# Fitting a helical minibinder to a fowlpox lectin-like protein

How does a small protein grip a surface that is greasy in some places and charged in others? The site considered here, on the putative C-type lectin protein FPV008/FPV253 of Fowlpox virus, mixes hydrophobic side chains with glutamates and serines across its strands and loops. A binder has to cover the nonpolar parts without leaving polar groups cut off from both water and a partner.

The target sequence: MPILLKKQVSEVSCYAITVLGILCLILFTILVVVTCKWYYAFPYFSKVCPDEWIGYNSKCYYFTINETNWNDSKKLCDVMDSSLIRFDNIETLNFVSRYGKGSYWIDINQNRKIPGINFSLYYEQGVNDICLLFDTSNIIEMSCIFHERTICVKEDRYTHWYTEYMR

The starting binder, 74 residues long: SKKMLIEMMMKELKEILDGMRFMLIMNFKRRNEAKENGDDDEADEAKERINEYMRIMEEIQREMEALKEELERE

Predicted structure:
């Protein structure tokens, strides 16, 4: 009776150690894979904006030094997977007014309005080559062939990731 | 040299263009203020000046682009 009990305890202990060892290896492997994926995925969010771009309010802004016509400005932004700046709200206008000194090409939304800003385009009929320029704190009309600087805008990496994959 | 002359001409045209751009902006402001005040004659005069400055500035811009192409050939 005592010898049989001792043998049973030894076999259970050996089996338990073997099973535990296998489970530890599996859990350690899973932990390593999950941890590595988390750490390497994390660096992709450590920079919300590319180098040379200015982050503000979930967007990245690129202010050019070189001047070009309006069409080429729009193409430049398209090449950088971005768009020409639009003033959809007063906060964006105030940001550009404080940070950007000088004149920049802008795009206009389909409603031709900025909330809280009354800019009326009095340039009504017979002129197809008039574009909009931001100068200091004003929006003015200008011929599209003139050369002015550009502001390109795109979503930051976190906002893009969130809207694309989370909701 | 020809290259230096072209560069000087482009610099002078750019300075003229910048000066006219300032006058253009002032006339846009003049037009907008006149429209707010209901002064149609002042607004029409400012619009005339705007159109004239834009026409001249477009010609200057085209000349600068032609000089830039000539400079690249040198």
């Amino acid at each position: 009776m005592p010898i049989l009990l001792k043998k049973q305890v030894s076999e259970v202990s050996c089996y338990a150690i073997t099973v535990l060892g296998i489970l530890c290896l599996i859990l350690f492997t899973i932990l390593v894979v999950v941890t590595c994926k988390w750490y390497y995925a994390f660096p992709y969010f450590s920079k919300v904006c590319p180098d040379e771009w200015i982050g503000y309010n979930s967007k990245c802004y690129y202010f050019t030094i070189n001047e070009t016509n309006w069409n080429d400005s729009k193409k430049l932004c398209d090449v950088m997977d971005s768009s020409l700046i639009r003033f959809d709200n007063i906060e964006t206008l105030n940001f550009v007014s404080r940070y950007g000194k000088g004149s920049y090409w802008i795009d206009i939304n389909q409603n031709r309005k900025i909330p809280g800003i009354n800019f009326s385009l009095y340039y009504e009929q017979g002129v197809n080559d008039i574009c909009l320029l931001f100068d200091t704190s004003n929006i003015i009309e200008m011929s599209c062939i003139f050369h002015e600087r550009t502001i390109c805008v795109k979503e930051d990496r976190y906002t893009h990731w969130y809207t694309e994959y989370m909701r | 040299s020809k290259k230096m002359l072209i560069e000087m001409m482009m610099k002078e045209l750019k300075e003229i263009l910048d000066g006219m751009r300032f006058m253009l902006i002032m006339n846009f402001k003049r037009r907008n203020e006149a429209k707010e005040n209901g002064d149609d004659d002042e607004a029409d005069e400012a619009k005339e000046r705007i159109n004239e400055y834009m026409r001249i500035m477009e010609e200057i811009q085209r000349e600068m682009e032609a000089l830039k192409e000539e400079l690249e050939r040198e």

None of these binders has been made or tested, and all structures and outcomes are computed.

Two binder helices face the site. On the first, Arg21 pairs with the target's Glu148, while Leu24, Ile25 and Phe28 lie along the target strand from Ile140 to Met142. On the second, Met54, Met57, Glu58 and Gln61 meet the target's Ser143 and its loop from Ile145 to His147. Each trial mutates the best design so far, called the parent sequence, and is judged against it.

## The periphery and the two helical faces

With Ala43Gly, the first trial, predicted binding holds steady. Neither residue keeps a contact with the target from this spot on the second helix. Glycine usually makes a helix less stable, but no net cost shows here, and the parent sequence stays as it is.

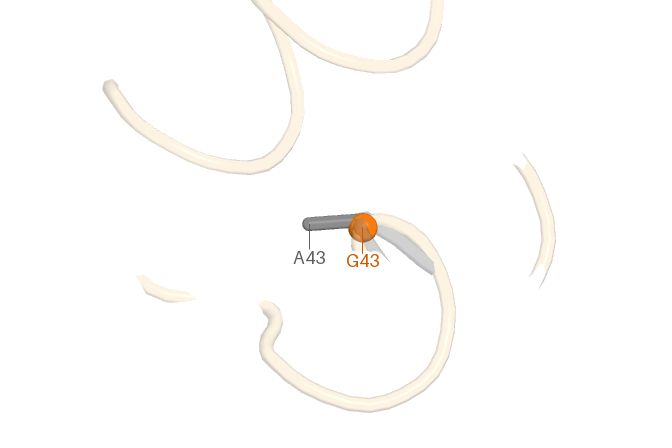
Ala43Gly, with the old binder laid onto the new pose, the old side chain in gray and the new in orange; target residues, blue in these close-ups, are too distant to appear here. Throughout, dashed lines are the polar contacts of just the one model drawn; the discussion ignores those that don't recur across predictions.

Predicted affinity following Arg21Lys and Met54Asp turns out far higher. Lys21 preserves arginine's hydrogen bond to the target's Ser103 and its salt bridge to Glu148, but leans on the target's Phe146 in place of Met142. Where Met54 rested against the target's Ile130 and Ser143, Asp54 hydrogen-bonds to that serine and touches Ile145.

A short polar side chain plausibly suits the serine hydroxyl better than methionine does, although this trial cannot divide the credit between the mutations. Both enter the parent sequence.

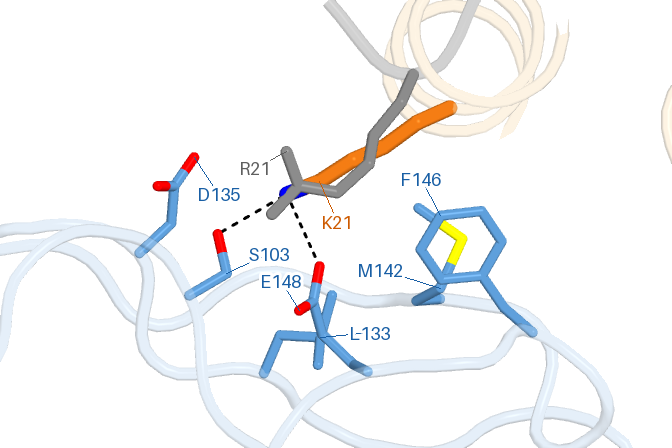
Arg21Lys among the target's Ser103, Met142, Phe146 and Glu148.

For Gln61Thr, the computed effect on binding is neutral. The binder's glutamine reaches from the second helix to hydrogen-bond with the target backbone at Ile145 and His147, and lies against Phe146 and His147. The shorter threonine only grazes His147. The contacts do not explain why losing so much costs so little. The parent sequence keeps Gln61.

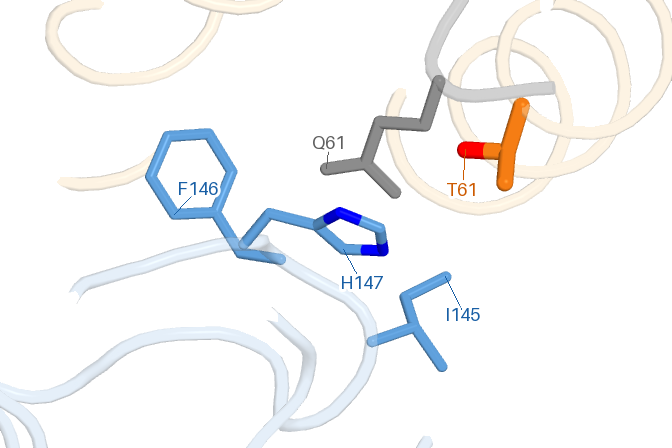
Gln61Thr beside the target's Ile145, Phe146 and His147.

With Ile25Ser, modelled binding stays about level. Ile25, on the first helix, sits against the target's Ile140 and Met142, which the small serine hardly reaches. Meanwhile the binder's Lys21 picks up contact with Met142 and a salt bridge to the target's Asp135, which may offset the loss. Ile25 is retained.

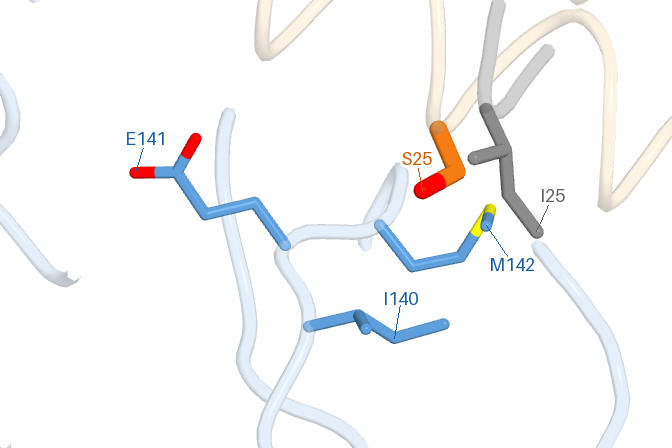
Ile25Ser opposite the target's Ile140, Glu141 and Met142.

## Around the target's Glu124 and Ile145 loops

Predicted affinity following Lys35Tyr and Gln61Thr turns out far lower. Lys35, on the first helix, forms a salt bridge with the target's Glu124, whereas the uncharged tyrosine settles against the target's Tyr122. Thr61 again lacks glutamine's backbone hydrogen bonds. The whole binder shifts, and its Phe28 comes away from the target's Ile130 and Met142.

Gln61Thr alone is tolerated in this same parent sequence, so suspicion falls on Lys35Tyr, by itself or in combination with the threonine. Neither mutation is kept.

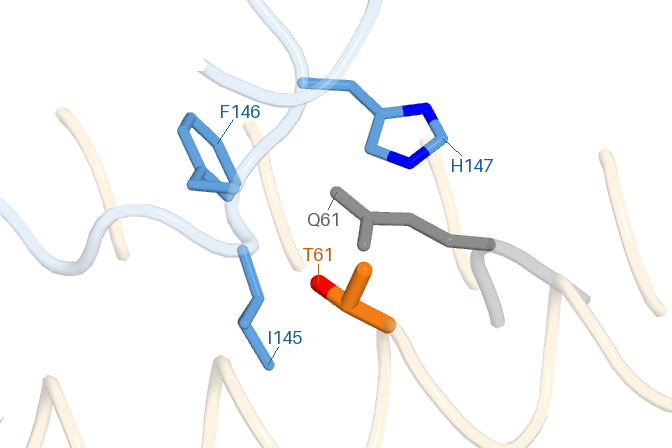
Gln61Thr in the double mutant, with the target's Ile145, Phe146 and His147.

Arg31Leu has a favorable effect on predicted binding. In the parent sequence, Arg31 sits one helical turn from Lys35 and also forms a salt bridge with the target's Glu124. Leucine simply packs against that glutamate. The binder's Lys35 and Lys47 now do so too, and its Ile50 meets the target's Val127.

One reading is that Glu124 has enough positive partners nearby, and a compact nonpolar side chain lets this region fit more closely. Leu31 is carried forward.

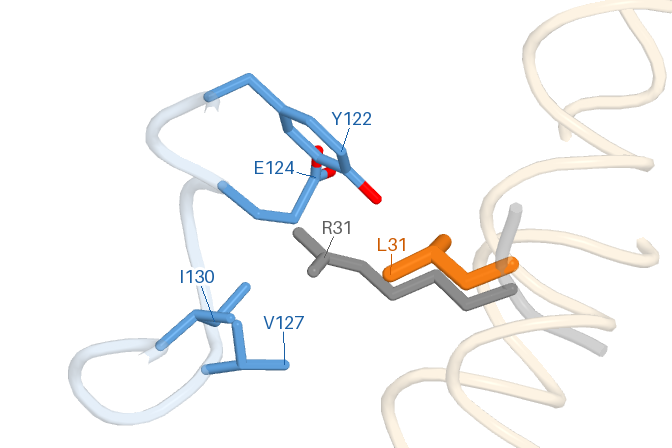
Arg31Leu near the target's Tyr122, Glu124, Val127 and Ile130.

With Lys35Val and Glu58Ile, predicted binding weakens sharply. Val35 gives up the salt bridge and packing at the target's Glu124, along with the contact at Tyr122, and merely brushes Ser120. On the second helix, Ile58 keeps glutamate's contact with the target's Ile145 and adds Phe146. The binder moves, and its Lys21 loses the hydrogen bond to the target's Ser103.

Either mutation could be responsible, though for a second time removing Lys35 accompanies a displaced pose. Both are dropped.

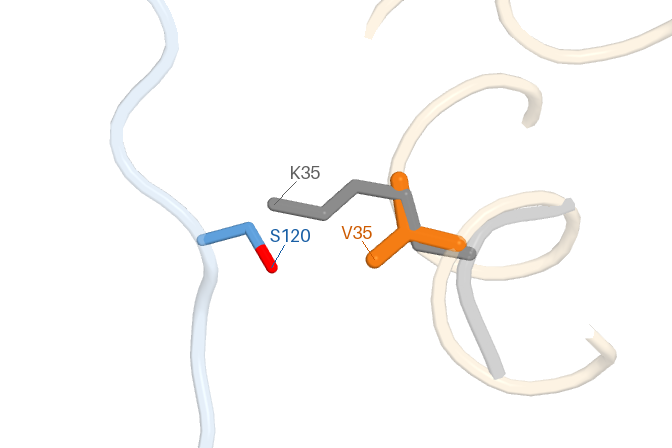
Lys35Val near the target's Ser120, with the old binder laid onto the new pose.

Computed affinity following Lys47His comes out lower. From the second helix, Lys47 lies along the target's Glu124 and Val127, pairs with the charge of Glu124 and hydrogen-bonds to the backbone of Gln125. Histidine makes no lasting contact, probably because it is shorter and mostly uncharged. The binder's neighboring Ile50 and Asn51 also lose contacts with this loop. Lys47 stays.

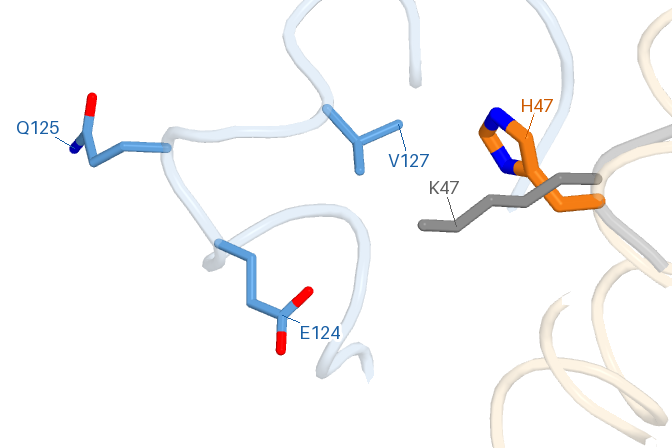
Lys47His beside the target's Glu124, Gln125 and Val127.

## Along the first helix

For Leu17Thr, the predicted effect on binding is strongly unfavorable. Leu17 only skims the target's Phe146, yet with threonine the binder can no longer be placed on the target with confidence. So light a contact does not explain the result. Threonine is more polar and less suited to a helix, so the damage may lie in the binder's own fold. The parent sequence keeps leucine.

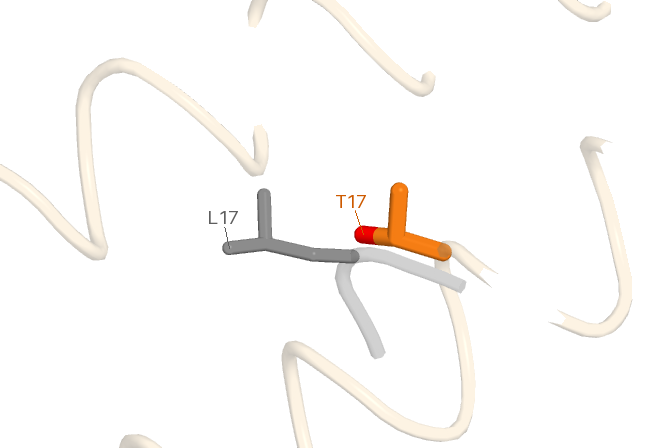
Leu17Thr, with no target residue near enough to be drawn.

With Phe28Ile, modelled binding falls steeply. The phenylalanine ring spans the target's Ile130, Glu141 and Met142, while the isoleucine variant has no reliable bound arrangement from which to read contacts. Hydrophobicity alone appears insufficient here: a broad, flat ring can probably cover these strands in a way that a smaller, branched side chain cannot. Phe28 remains.

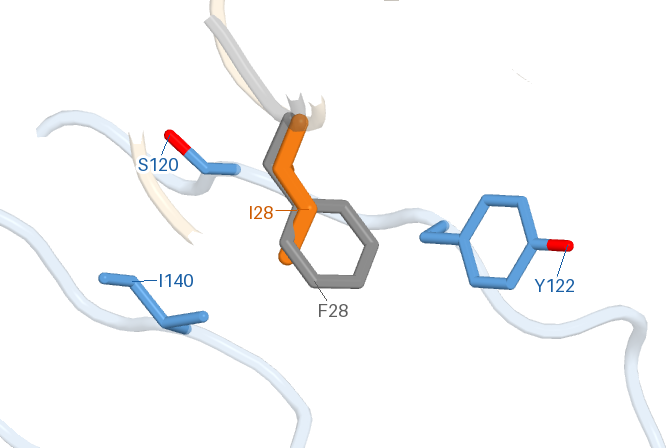
Phe28Ile with the target's Ser120, Tyr122 and Ile140, the old binder laid onto the new pose.

Predicted affinity following Asn32Arg turns out higher. One turn beyond the binder's Phe28, Asn32 offers a hydrogen bond to the target's Glu141. Arginine replaces this with a salt bridge, and matching the carboxylate with a positive charge is the likely source of the gain. Arg32 joins the parent sequence.

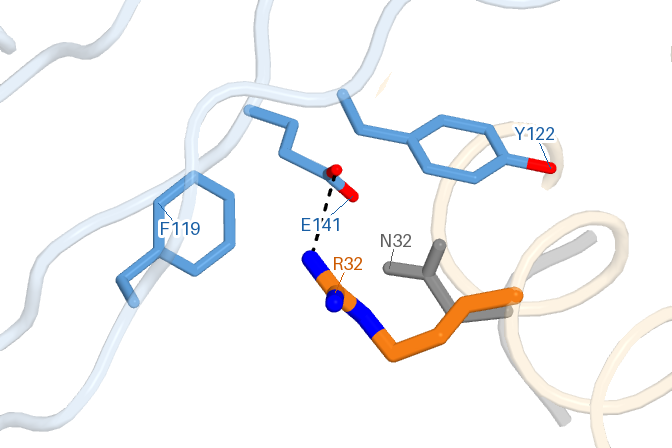
Asn32Arg with the target's Phe119, Tyr122 and Glu141.

## The target's Ser143 strand and the adjoining loop

Asp54Asn has a neutral effect on computed binding. In the current parent sequence, Asp54 hydrogen-bonds to the target's Asn128 and Ser143 and touches Ile145. Asparagine, similar in shape but uncharged, keeps the last two contacts. This suggests that neither the negative charge nor the bond to Asn128 is essential. Asp54 stays in place.

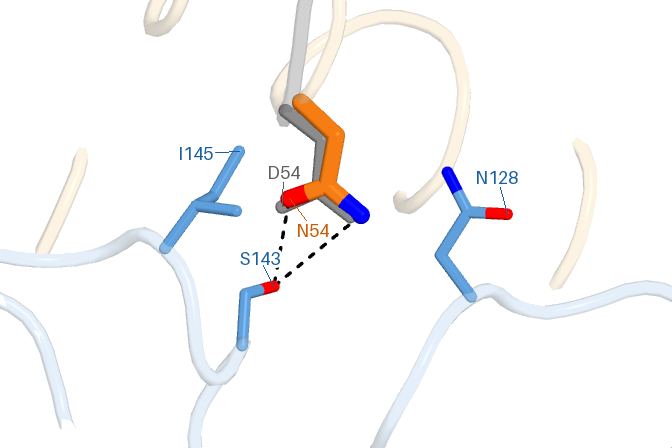
Asp54Asn facing the target's Asn128, Ser143 and Ile145.

With Met20Tyr and Met57Val, predicted binding improves. Position 20, on the first helix, has no persistent target contact before or after. On the second helix, Val57 touches the target's Ile145 and Phe146, just as methionine did, and the binder's Asn51 regains a contact with the target's Val127.

These small differences do not clearly explain the gain. Valine may offer a less flexible surface to the hydrophobic loop, or tyrosine may help the binder's own packing, but neither is tried alone. Both are carried forward.

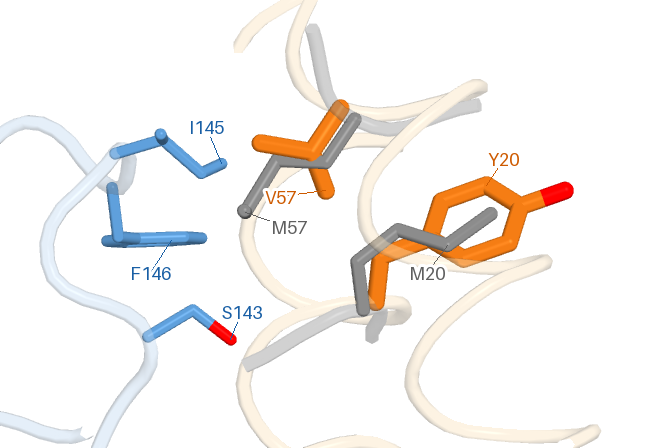
Met57Val and Met20Tyr, shown with the target's Ser143, Ile145 and Phe146.

Modelled affinity following Arg32Lys is essentially unchanged. Lysine maintains the salt bridge to the target's Glu141, adding a hydrogen bond to the backbone of Asn118 and a contact with Leu121. Taken with the earlier asparagine, this points to positive charge as the useful feature at binder position 32. The parent sequence keeps arginine.

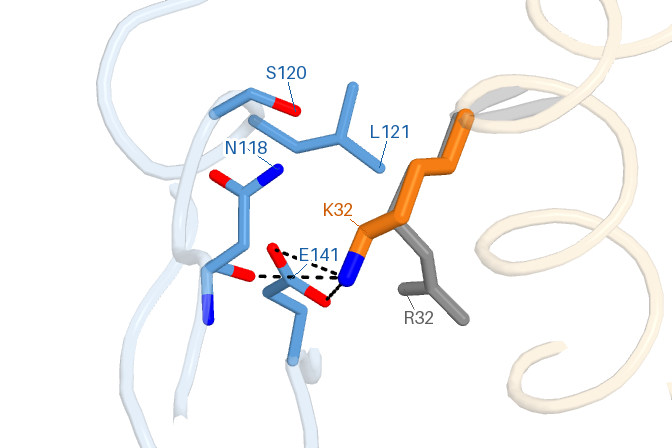
Arg32Lys among the target's Asn118, Ser120, Leu121 and Glu141.

For Asp54Ile, the expected effect on binding is unfavorable. Isoleucine fits against the target's Ser143 and Ile145, but its side chain cannot make aspartate's hydrogen bonds to Asn128 and Ser143. Since asparagine is tolerated with only the serine bond, the likely problem is covering that hydroxyl without offering it a partner. The starting methionine has the same limitation. Asp54 is retained.

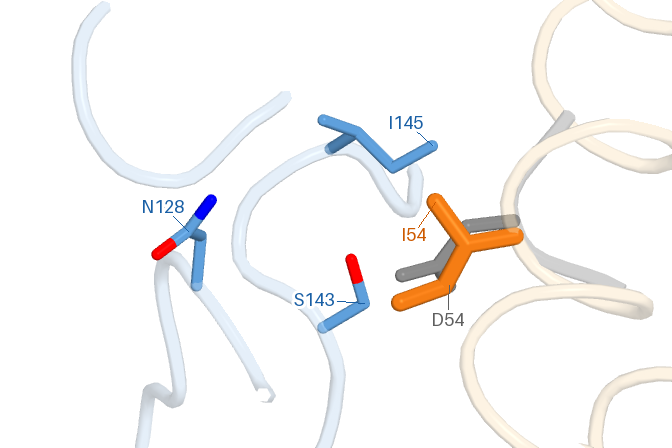
Asp54Ile against the target's Asn128, Ser143 and Ile145.

With Lys29Met and Gln61Leu, predicted binding weakens. Neither residue at position 29, on the first helix, holds a contact with the target. Leu61 still touches the target's His147 but loses Phe146 and both backbone hydrogen bonds, and the binder's Val57 slips off the target's Ile145.

Position 61 is the obvious suspect, yet threonine loses the same bonds without penalty in an earlier parent sequence. A bulkier nonpolar group may sit poorly by the loop backbone, or Lys29Met may contribute indirectly. Neither mutation is adopted.

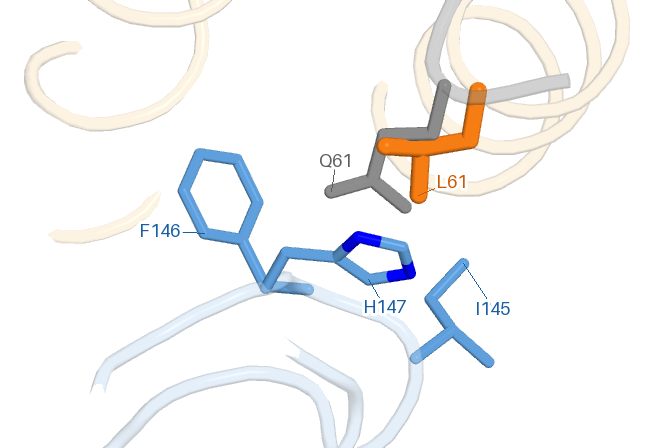
Gln61Leu beside the target's Ile145, Phe146 and His147.

## The whole interface

The best design of the series carries Met20Tyr, Arg21Lys, Arg31Leu, Asn32Arg, Met54Asp and Met57Val. It is predicted to bind far better than the starting sequence, and its interface is modelled with confidence.

Its sequence: SKKMLIEMMMKELKEILDGYKFMLIMNFKRLREAKENGDDDEADEAKERINEYDRIVEEIQREMEALKEELERE

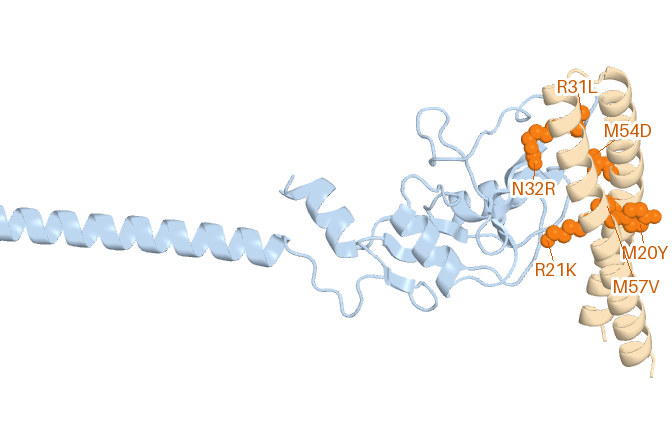
The final complex, with the target in pale blue, the binder in pale orange and the side chains that differ from the start as orange spheres.

The predictions favor a hydrophobic center flanked by positive charges. At that center, the binder's aromatic Phe28 covers the target strands around Ile130 and Met142, with Leu24 alongside, while nonpolar Val57 meets the target's Ile145 and Phe146. Around them, long basic side chains answer the target's glutamates: Lys14 at Glu67, Lys21 at Glu148, arginine or lysine from position 32 at Glu141, and Lys35 and Lys47 at Glu124. More charge is not always preferred, since leucine outperforms arginine at binder position 31. Position 54 does best with a short hydrogen-bonding partner for the target's Ser143, either aspartate or asparagine.

The predictions argue against isoleucine at binder positions 28 and 54, histidine at 47 and threonine at 17, despite how little Leu17 touches the target. Replacing Lys35 or putting leucine at 61 also looks risky, although that evidence comes from paired mutations. There appears to be more freedom for small polar residues at 25 and 61, where serine and threonine, respectively, leave predicted binding about the same.